Q: What is the target, and where is its site?

A: It is a putative transcriptional regulator from Actinomycetes, possibly just one domain. The site is a face of strands bordered by helices and loops, which a 63-residue minibinder meets mainly with its helix and fourth strand. All structures and binding effects here are computed estimates, not measurements.

Q: Here are the starting sequences.

Target: MRSRWRSTYSRYWVANSSTSRPSIGDRDAREADHLKIGVGDPVVRLRRLRSVDETPWLLVQTVLPAERFPTLSPTQLENASLYALLRRRFGVEPSGADRWISAVIPDRNDAELLELAPGKPVLAIESVAWDADGVPFELYHALHRSEESRFYVGIR

Binder: MKTATVYLEGNKITIEVDGKKREYELPTESLDEEERTFLVAKIVLNSALFFGEGDFKLKVFYN

A model of the two together, with the target as the first chain:
Amino acid sequence: MRSRWRSTYSRYWVANSSTSRPSIGDRDAREADHLKIGVGDPVVRLRRLRSVDETPWLLVQTVLPAERFPTLSPTQLENASLYALLRRRFGVEPSGADRWISAVIPDRNDAELLELAPGKPVLAIESVAWDADGVPFELYHALHRSEESRFYVGIR
Amino acid sequence: MKTATVYLEGNKITIEVDGKKREYELPTESLDEEERTFLVAKIVLNSALFFGEGDFKLKVFYN
Repeated sequence: MRSRWRSTYSRYWVANSSTSRPSIGDRDAREADHLKIGVGDPVVRLRRLRSVDETPWLLVQTVLPAERFPTLSPTQLENASLYALLRRRFGVEPSGADRWISAVIPDRNDAELLELAPGKPVLAIESVAWDADGVPFELYHALHRSEESRFYVGIR
Repeated sequence: MKTATVYLEGNKITIEVDGKKREYELPTESLDEEERTFLVAKIVLNSALFFGEGDFKLKVFYN
């Protein structure tokens, strides 16, 4: 039986984008390993808060190799799909992803952005996407407020 | 930690774990990749193939 569901999409989000200065640390080494770039190589970081009917549901950080995406800016993502932009502007052909999914209790700042009571768990997704040549192009870190999801899917 | 292999062919989702497969269907094509990522994760969480699992890994292939 097909699930019955509604798709609602809010275009309100908080975006931060910068070309990161090279830095050294465990976090940058992990990003470099996932993206198959050098430790300290520059990245673009986008941080977005997405809402449905003024209720936040997704806090996401996207990390991209800056040398591959030199003109990417947050204003290009207003009311636009990141993947549609990457395909159209940069010729990226997404082919797959490795994803790690868990339940986490977000820190205080992230819980406040998501309008959650302290101690409420969320769905955490980390994703490394690769293109048709098998080259990683995107590291995705997301916290999903699952209790207020408007998406329903039936199991067959 | 179990790993699921996920094939996305339009709105058709095929989940495979240990040689066992289940098929699911997304009801709309208007979703962007972040919305689809969330729904795929929810489908895997709700799958009988993963009952009792906490953390899990997906390998996703786009068609």

Each step makes substitutions in the incumbent, the best binder so far. What's the binding outcome of L8→F, K42→L and N46→S?

A: A large predicted reduction, with no reliable bound pose. Helix residue K42 only grazes target L123 and S146, while N46 and first-strand L8 have no steady contacts, so the interface offers little explanation. The starting design stays.

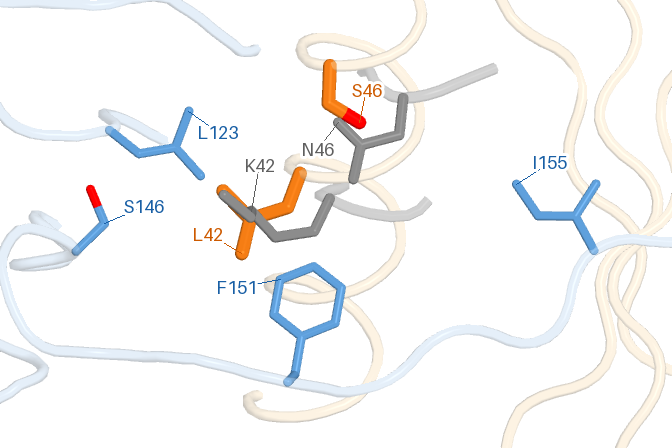
K42→L and N46→S near target L123, S146 and F151, with old side chains gray, new ones orange and target residues blue. Only one of the repeated predictions is pictured each time, with dashes for its possible hydrogen bonds; a bond that most other predictions lack is treated as absent in the text.

Q: Tell me what E34→Y with D55→Q does to affinity.

A: It leaves predicted affinity about unchanged. In the helix, E34 forms salt bridges with target R48 and R50. Tyrosine gives those up but keeps packing on target L58 and Y140, adds target V60 and hydrogen-bonds to target E138, which may compensate. Loop residue 55 loses target S102. Neither substitution is kept.

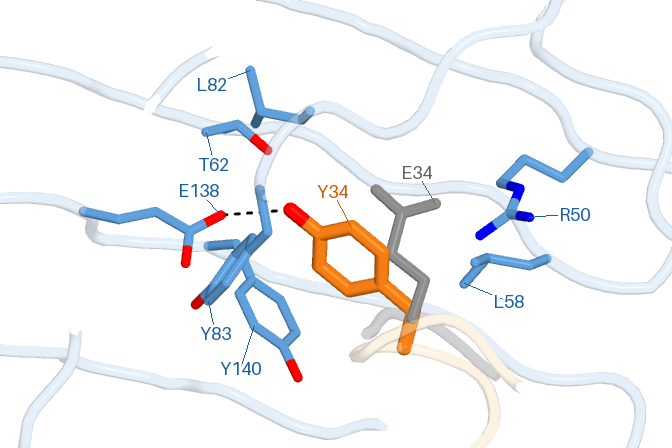
E34→Y among target R50, L58, E138 and Y140.

Q: Compare the L31→I, F56→I variant with the incumbent: which binds more tightly?

A: The variant, by prediction, so it takes over. Loop residue 31 loses its faint touch on target S7 and F151. In the fourth strand, I56 keeps the backbone hydrogen bond to target I101 but loses phenylalanine's packing there. Contacts don't explain the gain, though isoleucine's branched side chain generally suits strands.

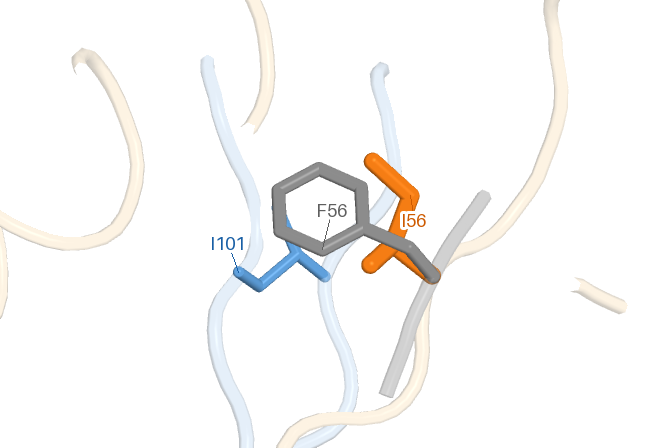
F56→I beside target I101.

Q: Would the binder bind better or worse after E34→D and F38→Y?

A: Better, the predictions say, and both carry forward. The shorter D34 keeps the salt bridges to target R48 and R50 and adds a hydrogen bond to target Y140. Y38, a helical turn away, still packs on target L123 and H144 but leaves target W57. Elsewhere, binder F61 gains target W130, while some polar contacts to target R50 and R99 disappear. Aspartate may fit its polar surroundings more closely, but neither substitution is tested alone.

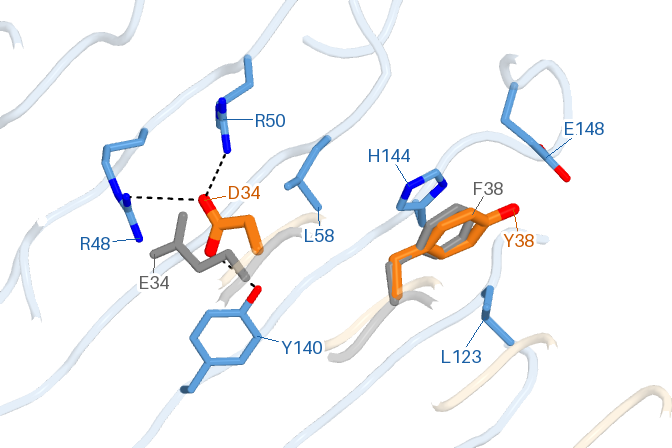
F38→Y and E34→D near target R48, R50, L123, Y140 and H144.

Q: Is the T37→I, V60→T variant worth pursuing for binding?

A: No, it is predicted to bind far worse. Helix position 37 packs on target R99, I125 and Y140 either way. Strand position 60 keeps its backbone bond to target A97, but its packing shifts from target R99 to A97. Threonine puts a hydroxyl where valine has a methyl, which could be costly if buried.

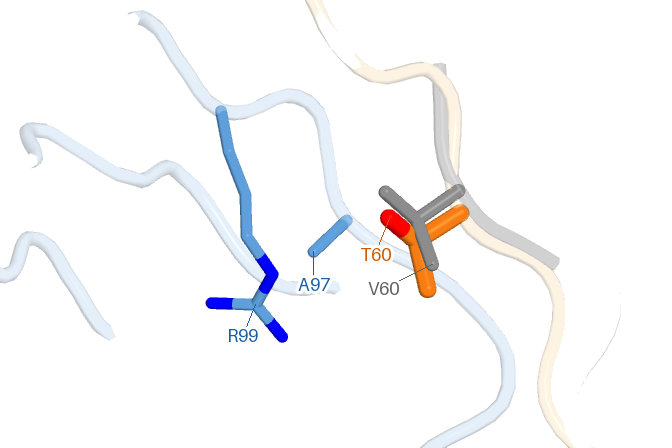
V60→T beside target A97 and R99.

Q: What's the binding outcome of T14→I, L45→I and D55→V?

A: A predicted reduction, so the incumbent stays. Second-strand position 14 has no steady contact either way, and helix position 45 keeps packing on target I101 and L123. V55 loses a marginal touch on target I101 and S102, and binder F61 leaves target W130. These small shifts identify no culprit.

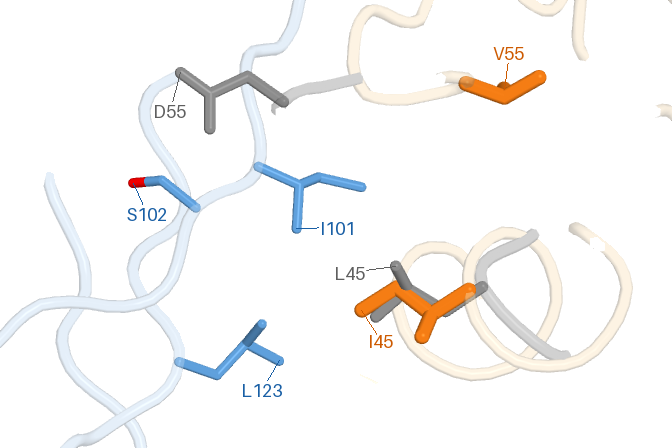
L45→I and D55→V near target I101, S102 and L123.

Q: Tell me what E23→Y with L58→K does to affinity.

A: It lowers predicted affinity sharply, leaving no dependable pose. Third-strand E23 has no steady contact, but binder L58 makes a backbone bond to target R99 and packs on target R99 and I101. Lysine is the likelier cause, since it brings positive charge to a hydrophobic contact beside an arginine.

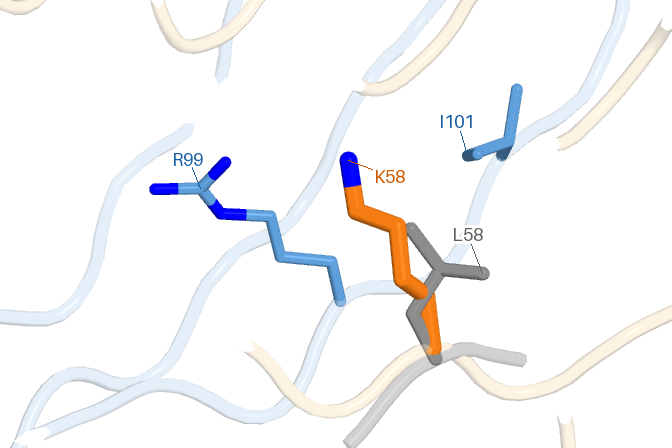
L58→K beside target R99 and I101.

Q: Which binds more tightly, the incumbent or a variant with Y24→L, E25→M and E33→D?

A: Neither; they look equivalent in the predictions, and the incumbent remains. Third-strand position 24 has no steady contact, and 25 loses only a graze with target V153 and G154. Helix residue 33 packs on target Y83 with either acid, suggesting that length matters little there.

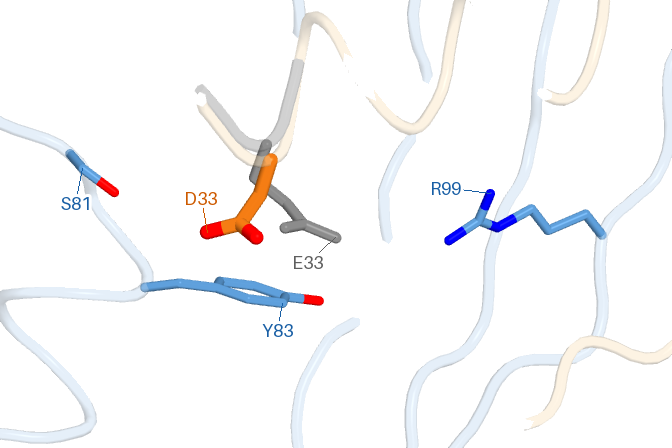
E33→D near target S81, Y83 and R99.

Q: Would binding be better or worse after T37→Q and N46→Y?

A: Far worse, apparently: no convincing complex is predicted. T37 rests against target R99, I125 and Y140, where a longer polar side chain may not fit. N46 has no steady contact, but this is its second replacement in a variant that loses the pose, so it may matter too.

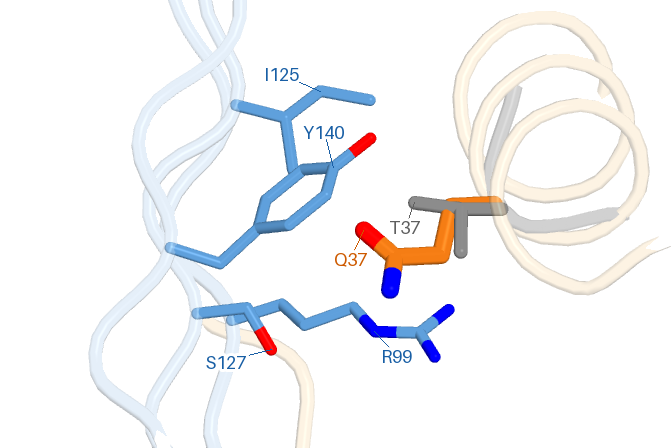
T37→Q among target R99, I125 and Y140.

Q: Is the L8→I, T37→I variant worth pursuing?

A: Not for binding; the prediction is about unchanged. Position 8 still has no steady contact, and I37 preserves threonine's packing on target R99, I125 and Y140. Both side chains branch near the backbone, which may be what fits. This tolerance points to V60→T as the likelier problem in the earlier pairing.

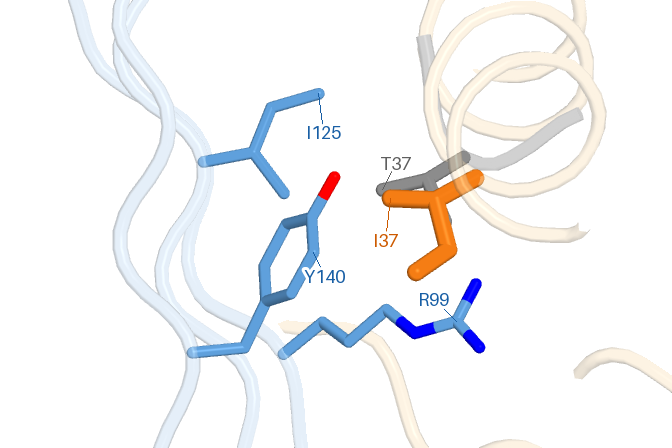
T37→I against target R99, I125 and Y140.

Q: What's the binding outcome of E35→R with K42→L?

A: A large predicted reduction. In the helix, R35 packs on target W5 and W57 as glutamate does, and L42 trades a graze with target L123 for packing on target F151. The contacts don't account for it. Reversing the charge near target R50 could hurt, but K42→L has now appeared in two badly affected variants.

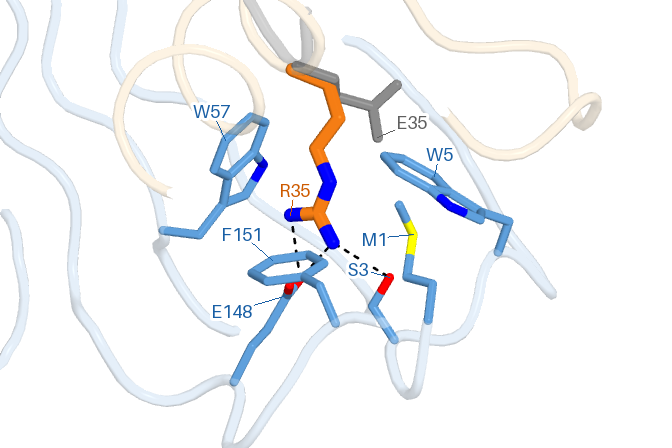
E35→R near target W5, W57 and F151.

Q: Tell me what D34→E, T37→N and Y38→K do to affinity.

A: They lower it greatly in the prediction, and the pose becomes uncertain. All three sit on the helix's binding face. Glutamate already pairs with target R48 and R50 in the starting design, so suspicion falls on the others. Asparagine lacks threonine's methyl for packing near target I125, and lysine replaces the ring lying against target L123 and H144.

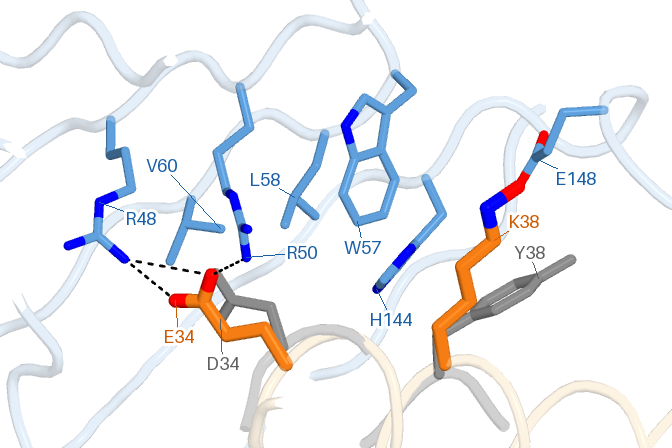
D34→E and Y38→K near target R48, R50, W57 and H144.

Q: Compare the I56→L, F61→W variant with the incumbent: which binds more tightly?

A: The incumbent, as modelled. Along the fourth strand, L56 keeps the backbone bond to target I101 and adds packing there, while W61 packs on target W130 as phenylalanine does. Binder K59 also gains packing on target D98 and W130. Extra contacts don't ensure a better prediction.

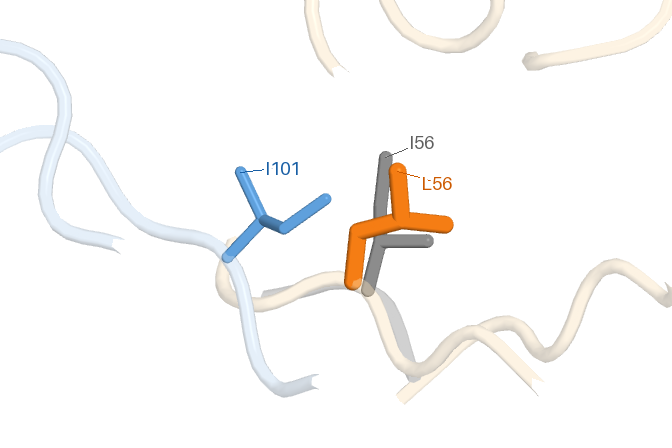
I56→L beside target I101.

Q: Would the binder do better or worse with E33→W and I56→L?

A: Far worse, by prediction. W33 still packs on target Y83, and L56 again adds packing on target I101, so contacts don't explain it. The repeated leucine suggests that this strand prefers isoleucine, although losing the acid at 33 may contribute.

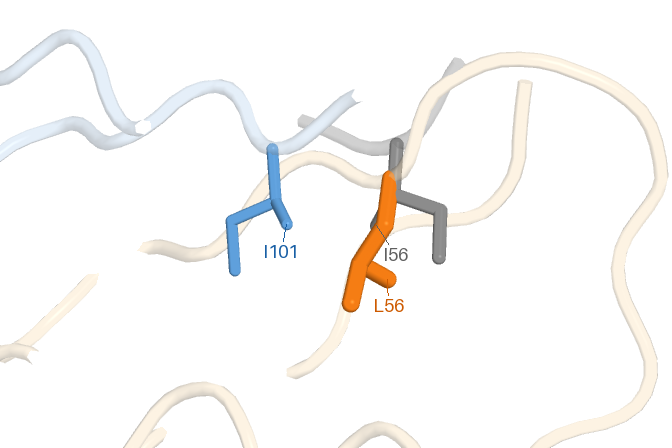
I56→L next to target I101.

Q: Is a variant with L45→I, L49→G and F51→L worth pursuing?

A: Yes, it is predicted to bind better and becomes the incumbent. I45 keeps target L123 but loses target I101. Loop positions 49 and 51 have no steady contacts before or after. Glycine might let the loop turn more easily, but the credit can't be divided.

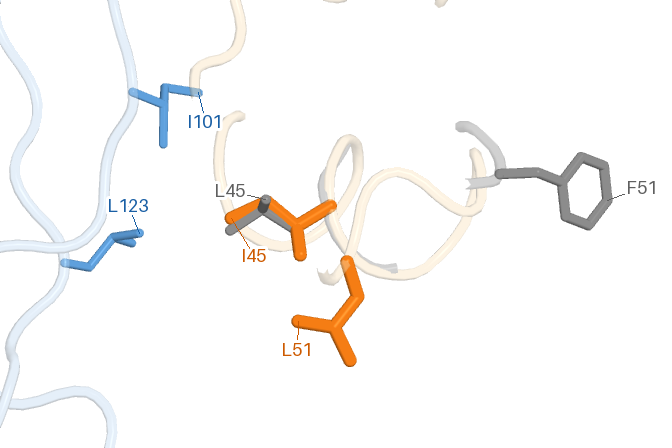
L45→I and F51→L near target I101 and L123.

Q: What's the binding outcome of V17→L with D55→V?

A: A predicted improvement, and both are kept. Second-strand position 17 has no steady contact either way. Where aspartate only brushes target I101 and S102, V55 packs on target W100, a suitable partner for a nonpolar side chain. Binder F50 gains target S102, while Y38 loses target F151. D55→V also appears in an earlier, poorer variant that lacks the W100 contact, so any benefit seems to depend on context.

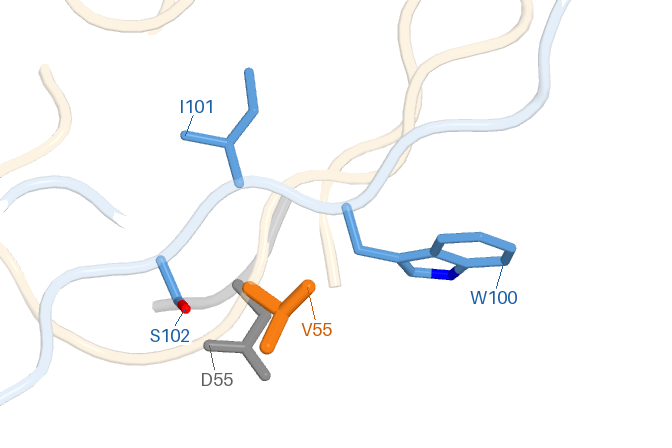
D55→V near target W100, I101 and S102.

Q: Which design is best overall?

A: This last incumbent, predicted to bind far better than the start, with a confidently modelled interface. It carries V17→L, L31→I, E34→D, F38→Y, L45→I, L49→G, F51→L, D55→V and F56→I.

Final binder: MKTATVYLEGNKITIELDGKKREYELPTESIDEDERTYLVAKIVINSAGFLGEGVIKLKVFYN

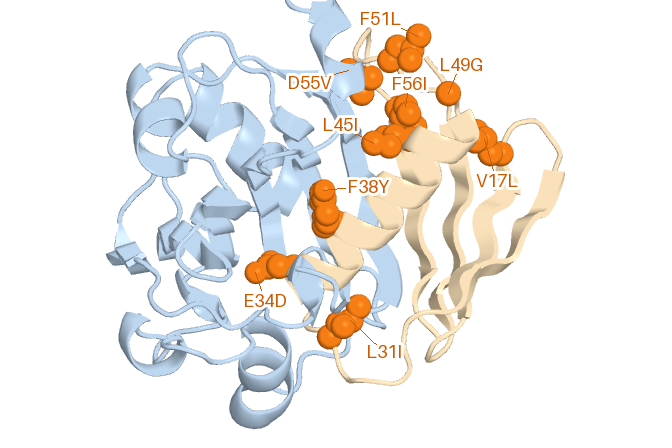
The final complex, with the target pale blue, the binder pale orange and side chains that differ from the start as orange spheres.

Q: What does this target want from a binder?

A: The predictions favor a strand paired with the target's own, with binder positions 56, 58, 60 and 62 making backbone bonds to target I101, R99, A97 and S95. They favor isoleucine at 56 and hydrophobic side chains at 58 and 60. Alongside, binder K59 pairs with target D98, Y62 hydrogen-bonds to target R99, and V55 packs on target W100.

On the helix, they favor acids at 32 and 34 facing target R50, although tyrosine is tolerated at 34. Threonine or isoleucine suits 37, against target I125, and an aromatic ring suits 38, against target L123 and H144. In the final model, binder I45 and F50 pack on target F151, and N46 hydrogen-bonds to target R150.

They argue against lysine at 38 or 58, glutamine or asparagine at 37, threonine at 60, leucine at 42 or 56, tryptophan at 33, arginine at 35, and replacing N46. Each warning is an inference from substitutions made in combination.